# Swapping side chains in an antibody against a DUF6883 protein

The target is a DUF6883 domain-containing protein from Chromatiaceae.

Target sequence: MRLPNANRAAIRPEKITHYLLSDDHPAGRHKARFFRACGFSKAAWKQLEAALLQHAVEHPVYEEQSTPFGVSYAIDGPLPSPDGRAPSIRAIWFLESGQNAPQFVTAYPLKARRN

Starting antibody Fv, numbered sequentially along each chain: VH: EVQLQQSGPELVQPGASVKISCKTSGYPFTELDIHWVKQSHGKSLEWIGGIIPEYAIASYKQSFKDKATLTVDKSSSTAYMELNSLTSEDSAVYYCATESADYWGQGTLVTVSA VL: DILLTQSPAILSVSPGERVSFSCRASQSVGDFLHWFQQRINGSPRLLIEYANKLQSGIPSRFSGSGSGTDFTLTINSVESEDIADYYCQQSLSHPPTFGSGTKLEIK

A model of the two together, with the target as the first chain:
């Protein structure tokens, strides 16, 4: 299964600049350290935006969770990064009931898988 | 400064359920991810699960998926964990903490009577 | 899940001694390894973030080192107030996991 309406997916800029790439955010600073170590930067924050949007298009939904207000989608897969790595991440998207554009919620690294 | 205030100790019978609260202050609630941690006597800390309050999106360690239920009430800036079908192995101190683990609640002792 | 193994389970030392706590990860966690102190009846307290970054308000006798899989917490001159359990925690890979802990006792 793929993210519904993935071509309409949206990310609020503050989710990237204030949360995923912010050293000051109490919930996000470990994520910020991770993404910065992969070569993403606040000054070029649109690189992370584009990478997350492409990740949502390229990878299948790992898990969906229904809520009273919509459905969340967890998407697992490698995230091509400026430092040349492609670490595995989970990205969480939310599609509100009656809306057609999934909204970005969060992303975080996953344990490297051995094949 | 983020502060986490948990509900008081619980003494319950086997088979019952308990609901522990974690009230937050000092930062916007919907921007905090709240984690729950179990500590049995003489044992280490064990991550139970976490919740993203913005959309009430919960995730759980596999061993707790049938034991714990995480919810939030945004209007009171409070996270909850419900533990069901209690046994003596559920007797522990339960903590809520921020995702980065720099702020912790004071802990809630749950004692399941024999 | 990433397993964190702490050794030894118990350290028993005299005041003023130097002590080291070991934490070993089952796979690399880079520098996403953090150390916590828990005194009796207390909540965990963050001492060191990212292997070696001492938190504000923590005495300078505490230090951390290591990266990848092998990490060390050191107290260079133990004081009686340091009686506690010490835990490592990794935050690189979801879910976060904690070590088994090391109890510090003062002779």
């Amino acid at each position: 299964m793929r993210l519904p309406n993935a071509n309409r997916a949206a990310i609020r800029p503050e989710k990237i600049t204030h949360y995923l790439l912010s050293d000051d955010h109490p919930a996000g600073r470990h994520k910020a350290r991770f993404f910065r170590a992969c070569g993403f930067s606040k000054a070029a924050w649109k690189q992370l935006e584009a990478a997350l949007l492409q990740h949502a298009v390229e990878h299948p939904v790992y898990e969906e969770q229904s809520t009273p207000f919509g459905v969340s989608y967890a998407i697992d897969g490698p995230l091509p990064s400026p430092d040349g790595r492609a670490p595995s991440i989970r990205a969480i998207w939310f599609l509100e009931s009656g809306q057609n554009a999934p909204q970005f919620v969060t992303a975080y690294p996953l344990k490297a898988r051995r094949n | 400064e983020v502060q986490l205030q948990q509900s008081g100790p619980e003494l319950v019978q086997p088979g019952a359920s308990v609901k522990i609260s974690c009230k937050t202050s000092g930062y916007p609630f919907t921007e905090l991810d709240i984690h729950w941690v179990k500590q049995s006597h003489g044992k280490s800390l064990e991550w139970i699960g976490g919740i993203i309050p913005e959309y009430a999106i919960a995730s759980y360690k596999q061993s707790f998926k049938d034991k714990a239920t995480l919810t939030v009430d945004k209007s009171s800036s409070t996270a909850y964990m419900e533990l069901n079908s209690l046994t003596s192995e559920d007797s522990a101190v339960y903590y809520c903490a921020t995702e980065s683990a720099d702020y912790w609640g004071q802990g809630t002792l749950v004692t399941v009577s024999a | 899940d990433i397993l964190l193994t702490q050794s030894p389970a118990i350290l028993s030392v005299s005041p003023g001694e130097r002590v080291s706590f070991s934490c070993r990860a089952s796979q690399s966690v880079g520098d996403f390894l953090h150390w916590f102190q828990q005194r009796i009846n207390g909540s965990p307290r963050l001492l060191i973030e990212y292997a070696n970054k001492l938190q504000s308000g923590i005495p300078s006798r505490f230090s951390g080192s290591g990266s990848g899989t092998d990490f060390t917490l050191t107290i260079n001159s133990v004081e009686s107030e340091d009686i506690a359990d010490y835990y490592c925690q990794q935050s690189l890979s979801h879910p976060p996991t904690f070590g088994s802990g090391t109890k510090l006792e003062i002779k």

All structures and binding effects here are computed predictions, not measurements.

## Heavy-chain aspartate 102 to glutamine, light-chain glutamate 49 to valine

What happens when two acids become neutral? The design ranks far lower than the starting antibody, which remains the parent sequence. Both acids originally form salt bridges with target Arg29, and light-chain Glu49 also touches target His30. Leaving the arginine without a countercharge may be costly, but the variant cannot be placed reliably, so its contacts are unknown.

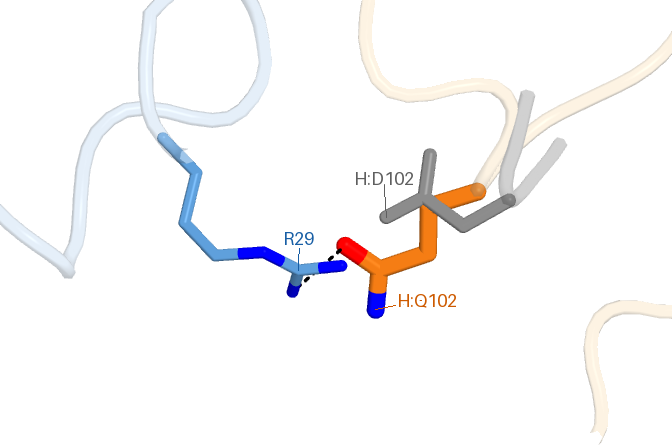
Heavy-chain aspartate 102 to glutamine beside target Arg29, with the old side chain gray, the new one orange and the target blue. These views use one predicted model apiece and draw its polar contacts as dashes; the description keeps to bonds found in a majority of the models.

## Heavy-chain serine 100 to aspartate, light-chain glutamine 55 to glutamate

What about adding acids? Predicted binding is essentially unchanged, and neither swap is kept. Heavy-chain Ser100 hydrogen-bonds to the backbone of target Pro26, whereas aspartate reaches that of Gly28 and Arg29. Heavy-chain Asp33 meanwhile loses its salt bridge to target Lys31, perhaps cancelling any gain. Light-chain position 55 makes no lasting contact either way.

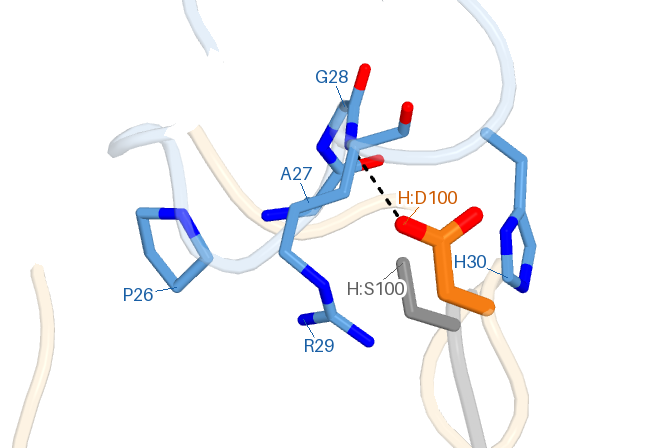
Heavy-chain serine 100 to aspartate beside target Pro26 through His30.

## Heavy-chain leucine 32 to aspartate and serine 100 to leucine

Can a greasy position and a polar one trade character? The modelled interface deteriorates sharply, and the parent sequence stands. There, heavy-chain Leu32 rests against target Pro26 while heavy-chain Ser100 bonds to its backbone. The swaps introduce a charge near a nonpolar ring and remove a bonding hydroxyl. Either could hurt, but no dependable structure emerges.

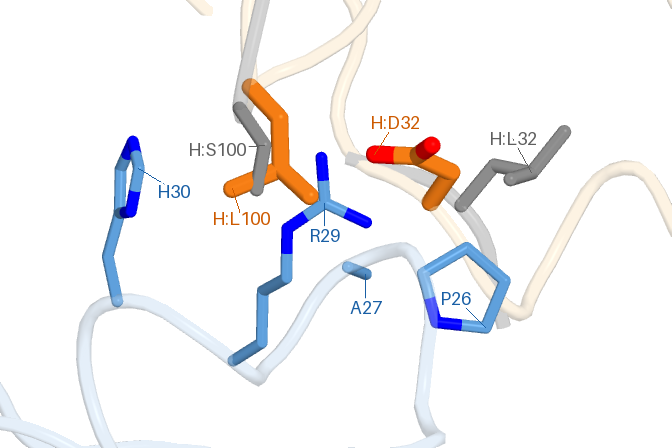
Heavy-chain leucine 32 to aspartate and serine 100 to leucine near target Pro26, Ala27, Arg29 and His30.

## Heavy-chain serine 100 to aspartate and alanine 101 to glycine

How does aspartate fare with a flexible neighbour in CDR-H3? The design ranks about level and is set aside. Aspartate again trades the bond to target Pro26 for backbone bonds to Gly28 and Arg29, now adding a salt bridge to Arg29. Other heavy-chain contacts with target Pro26 and Ala27 disappear, possibly offsetting this. Heavy-chain position 101 stays out of steady contact.

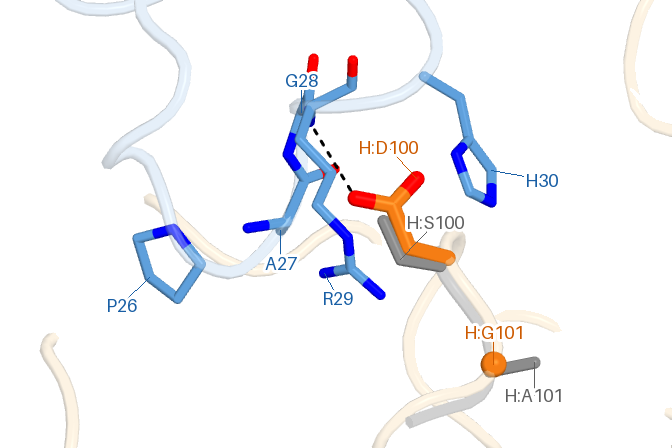
Heavy-chain serine 100 to aspartate and alanine 101 to glycine beside target Pro26 through His30.

## Heavy-chain aspartate 33 to isoleucine, light-chain tyrosine 50 to alanine

What if both side chains become plain hydrocarbons? Predicted binding holds roughly steady, and the parent sequence stays. Isoleucine gives up the salt bridge to target Lys31 and only grazes that area. Alanine still touches target Arg33 but loses tyrosine's hydrogen bond to His30. Light-chain Glu49 and Ser91 now bond to that histidine, which may compensate.

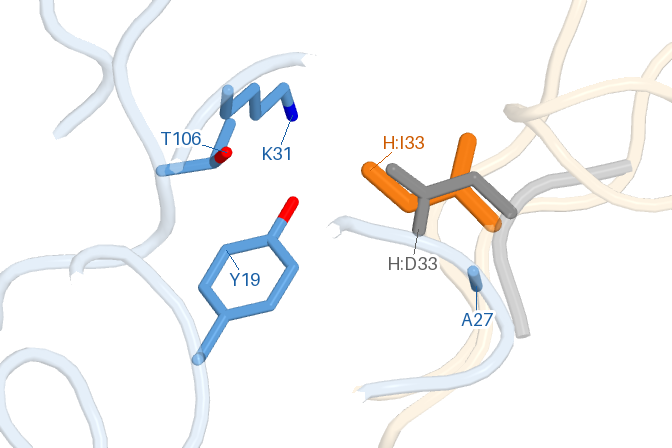
Heavy-chain aspartate 33 to isoleucine among target Tyr19, Ala27, Lys31 and Thr106.

## Light-chain serine 93 to tyrosine and histidine 94 to proline

How does CDR-L3 take a tyrosine and a proline? This design outperforms the parent sequence in silico and replaces it. Serine contacts only target Lys111, whereas tyrosine lies along Pro109, Leu110 and Lys111. Proline keeps histidine's contact with target Tyr108. Hydrogen bonds to the target backbone at Pro109 and Lys111 are lost, so broader packing or a stiffer loop may outweigh them. Neither swap can be credited alone.

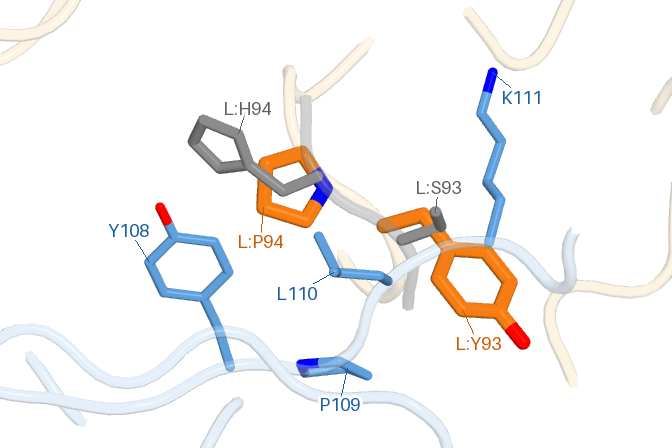
Light-chain serine 93 to tyrosine and histidine 94 to proline along target Tyr108 through Lys111.

## Heavy-chain serine 100 to aspartate, light-chain tyrosine 93 to aspartate

What does an aspartate in each CDR3 do? Predicted binding is greatly reduced, and both swaps are dropped. Heavy-chain Asp100 bonds to the target backbone from Gly28 to His30 in place of Pro26. Light-chain Asp93 bonds to the backbone of target Lys111 but no longer covers Pro109 and Leu110. Since earlier designs tolerate the heavy-chain swap, losing tyrosine is the likelier cause.

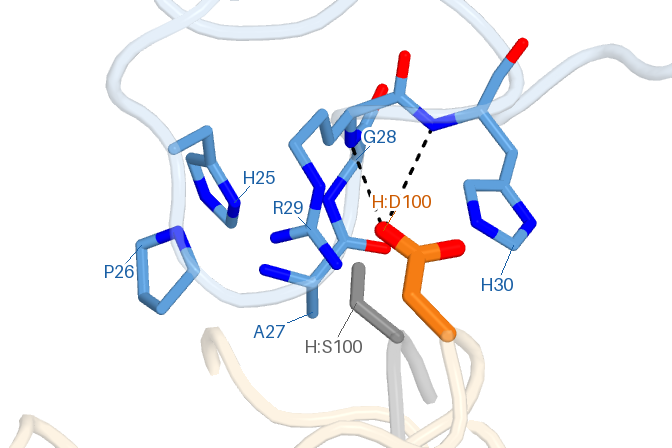
Heavy-chain serine 100 to aspartate beside target His25 through His30.

## Light-chain histidine 34 to arginine and leucine 92 to aspartate

Is there room for a pair of opposite charges? The design underperforms badly in silico and is discarded. In the parent sequence, the histidine meets target His30 and the leucine meets target Pro109. A long cation and an acid may suit these ring contacts poorly, though the variant's placement is too uncertain to tell.

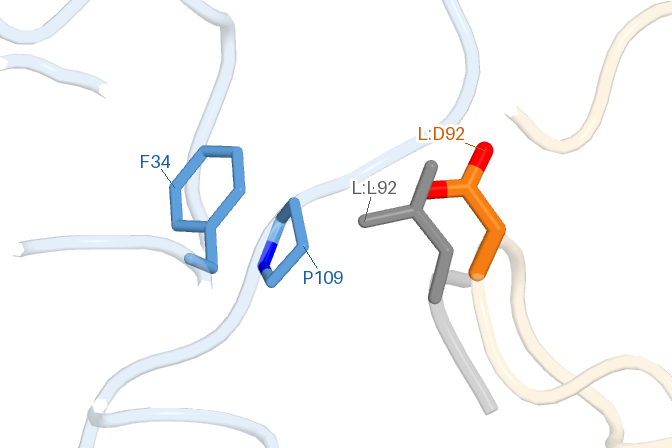
Light-chain leucine 92 to aspartate, overlaid on the parent sequence's pose, near target Phe34 and Pro109.

## Heavy-chain glutamate 99 to lysine, light-chain leucine 92 to arginine

And two positive charges? The design ranks far lower, so neither is kept. Lysine still touches target Ala27, but glutamate's salt bridge to Lys31 is gone, and repulsion is plausible. Arginine contacts target Phe34 instead of Pro109. The antibody also shifts, losing some contacts with target Arg29 and His30.

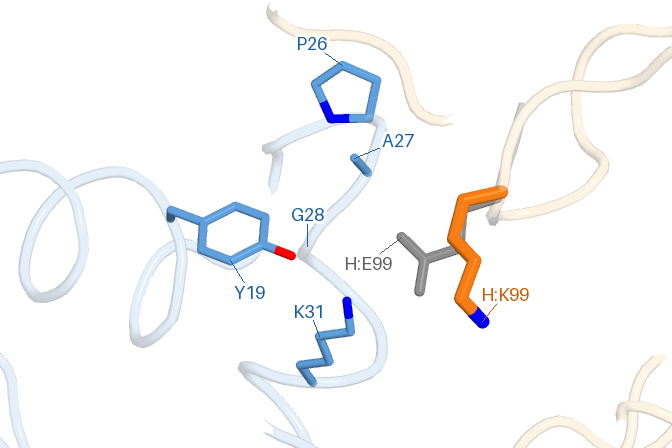
Heavy-chain glutamate 99 to lysine near target Tyr19, Ala27 and Lys31.

## Heavy-chain isoleucine 52 to valine, light-chain aspartate 31 to tyrosine

What follows from trimming one side chain and enlarging another? Predicted binding is reduced, and the parent sequence stands. Valine preserves the contact with target Val105, while tyrosine leans against target Arg33 where aspartate forms a salt bridge. The missing charge pair may explain the decline, although contacts around target His30 also rearrange.

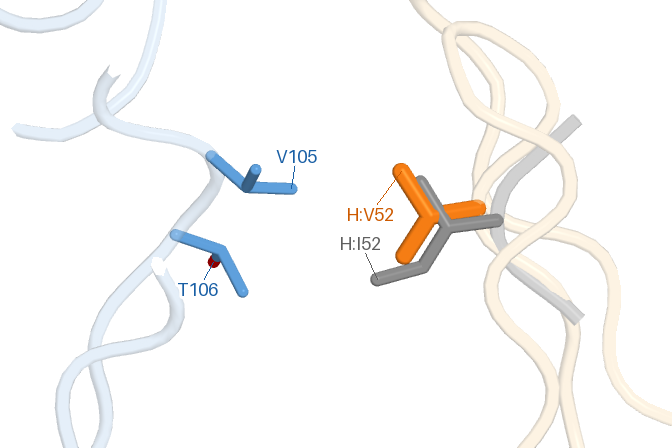
Heavy-chain isoleucine 52 to valine beside target Val105 and Thr106.

## Heavy-chain glutamate 99 to aspartate, light-chain tyrosine 93 to asparagine

How do smaller polar residues compare? The modelled interface deteriorates, and the swaps are dropped. The shorter acid retains the contact with target Ala27 and the salt bridge to Lys31. Asparagine bonds to the backbone of target Leu110 but leaves Pro109, again suggesting that a hydrogen bond does not replace tyrosine's broad surface.

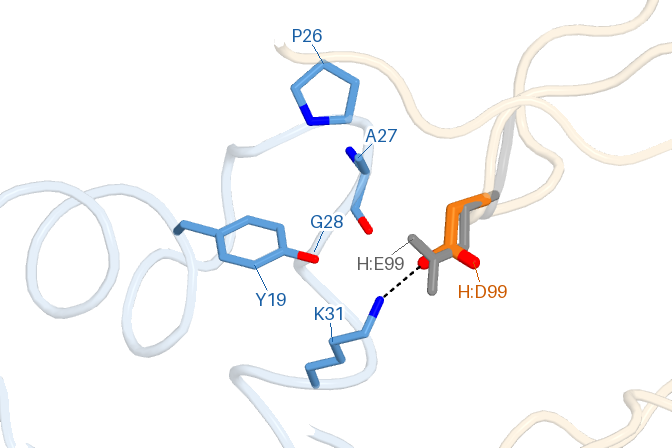
Heavy-chain glutamate 99 to aspartate near target Tyr19, Ala27 and Lys31.

## Light-chain serine 91 to lysine and proline 94 to asparagine

What do an amine and an amide bring to CDR-L3? The design underperforms in silico and is not retained. Lysine still meets target His30 and asparagine still meets Tyr108, but light-chain Phe32 and His34 lose touch with target His30. Lysine may crowd these neighbours, or removing proline may loosen the loop.

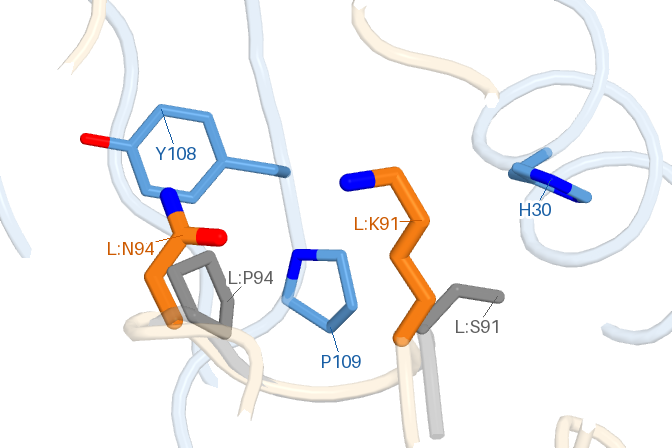
Light-chain serine 91 to lysine and proline 94 to asparagine with target His30, Tyr108 and Pro109.

## Heavy-chain alanine 58 to glycine and aspartate 102 to serine

Does shrinking these residues matter? Predicted binding is about the same, and the parent sequence stays. Glycine keeps the bond to target Gln65, which uses the antibody's backbone. Serine replaces the salt bridge to target Arg29 with a hydrogen bond, and heavy-chain Ser100 adds another. The acid therefore seems dispensable, at least while light-chain Glu49 remains.

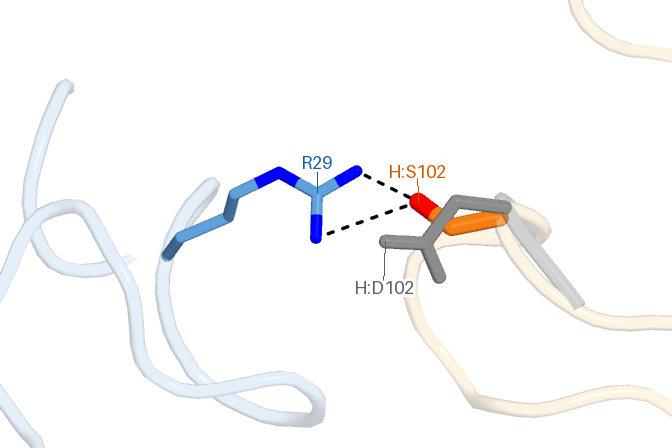
Heavy-chain aspartate 102 to serine beside target Arg29.

## Heavy-chain aspartate 33 to glutamate, light-chain phenylalanine 32 to leucine

What comes of a conservative swap in each CDR1? Predicted binding is improved, making this the new parent sequence. Glutamate keeps the salt bridge to target Lys31 but leaves Ala27. Leucine retains target His30 while giving up Arg33 and Phe34. Light-chain Glu49 and Ser91 take over from light-chain Tyr50 in hydrogen-bonding to target His30. That pattern also appears in designs that do not improve, so the contacts do not clearly explain the gain.

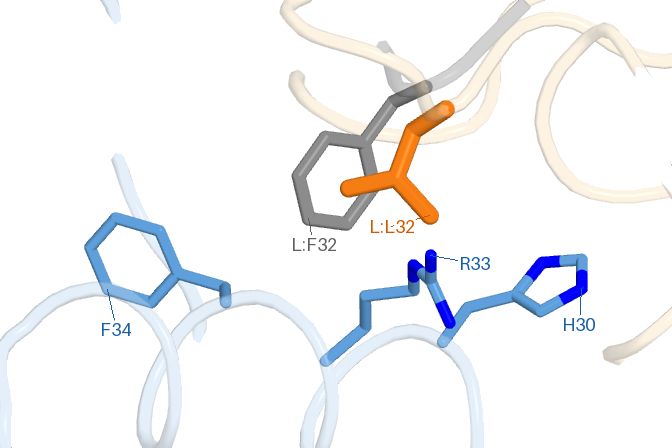
Light-chain phenylalanine 32 to leucine beside target His30, Arg33 and Phe34.

## Heavy-chain alanine 101 to glycine, light-chain glutamine 55 to lysine

Do added flexibility and a positive charge change anything? The design ranks about the same and is not kept. Neither original residue steadily touches the target, nor does glycine. Lysine comes near the like-charged target Arg29, with no evident net penalty.

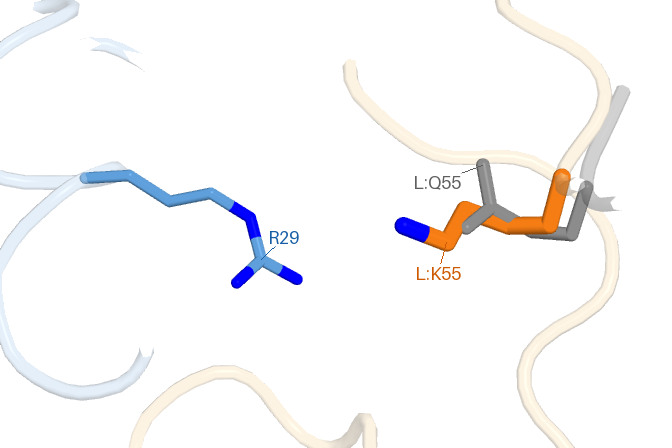
Light-chain glutamine 55 to lysine near target Arg29.

## Heavy-chain alanine 101 to glycine, light-chain asparagine 52 to aspartate

What if that glycine comes with an acid in CDR-L2? Predicted binding is effectively unchanged, and the parent sequence stands. Neither position has a stable target contact before or after, which probably explains the indifference.

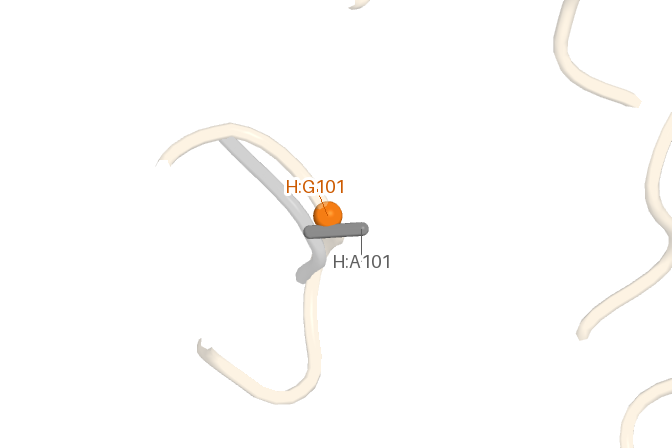
Heavy-chain alanine 101 to glycine, with no target residue close enough to draw.

## The resulting antibody and what the predictions favor

The best design ranks far higher than the start. It carries heavy-chain aspartate 33 to glutamate, with light-chain phenylalanine 32 to leucine, serine 93 to tyrosine and histidine 94 to proline.

Final sequence: VH: EVQLQQSGPELVQPGASVKISCKTSGYPFTELEIHWVKQSHGKSLEWIGGIIPEYAIASYKQSFKDKATLTVDKSSSTAYMELNSLTSEDSAVYYCATESADYWGQGTLVTVSA VL: DILLTQSPAILSVSPGERVSFSCRASQSVGDLLHWFQQRINGSPRLLIEYANKLQSGIPSRFSGSGSGTDFTLTINSVESEDIADYYCQQSLYPPPTFGSGTKLEIK

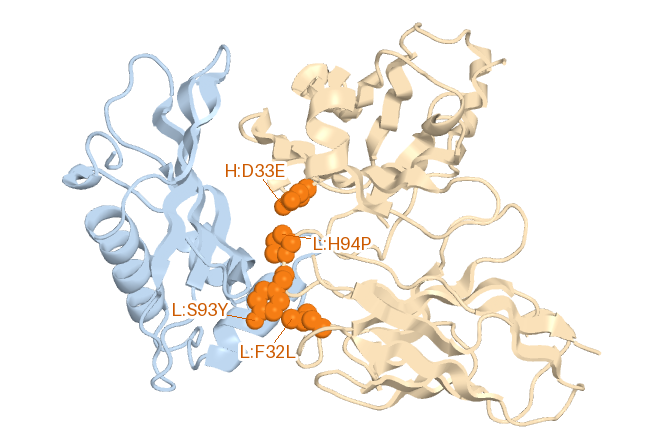
The final complex, with the target pale blue, the antibody pale orange and the changed side chains as orange spheres.

Because the swaps come in pairs, preferences at single positions are inferences. The predictions favor acids facing the target's basic residues: heavy-chain Glu33 and Glu99 at target Lys31, light-chain Glu49 at target Arg29, and light-chain Asp31 at target Arg33. Heavy-chain positions 100 and 102 accept serine or aspartate, and heavy-chain position 33 can lose its charge in at least one setting.

They also favor broad packing along target Tyr108 to Lys111, supplied by light-chain Leu92, Tyr93 and Pro94, and uncharged side chains at light-chain positions 32, 34 and 91 around target His30. In the model, heavy-chain Ile52, Tyr55 and Ile57 cover the hydrophobic patch at target Phe94 and Val105, and heavy-chain Glu54 pairs with target Arg12 and Lys15, though this region is barely tested.

The predictions argue against removing both acids near target Arg29, reversing the charge of heavy-chain Glu99, or combining aspartate at heavy-chain position 32 with leucine at 100. They likewise disfavor lysine at light-chain position 91, a charge at 92, and a small polar residue in place of light-chain Tyr93.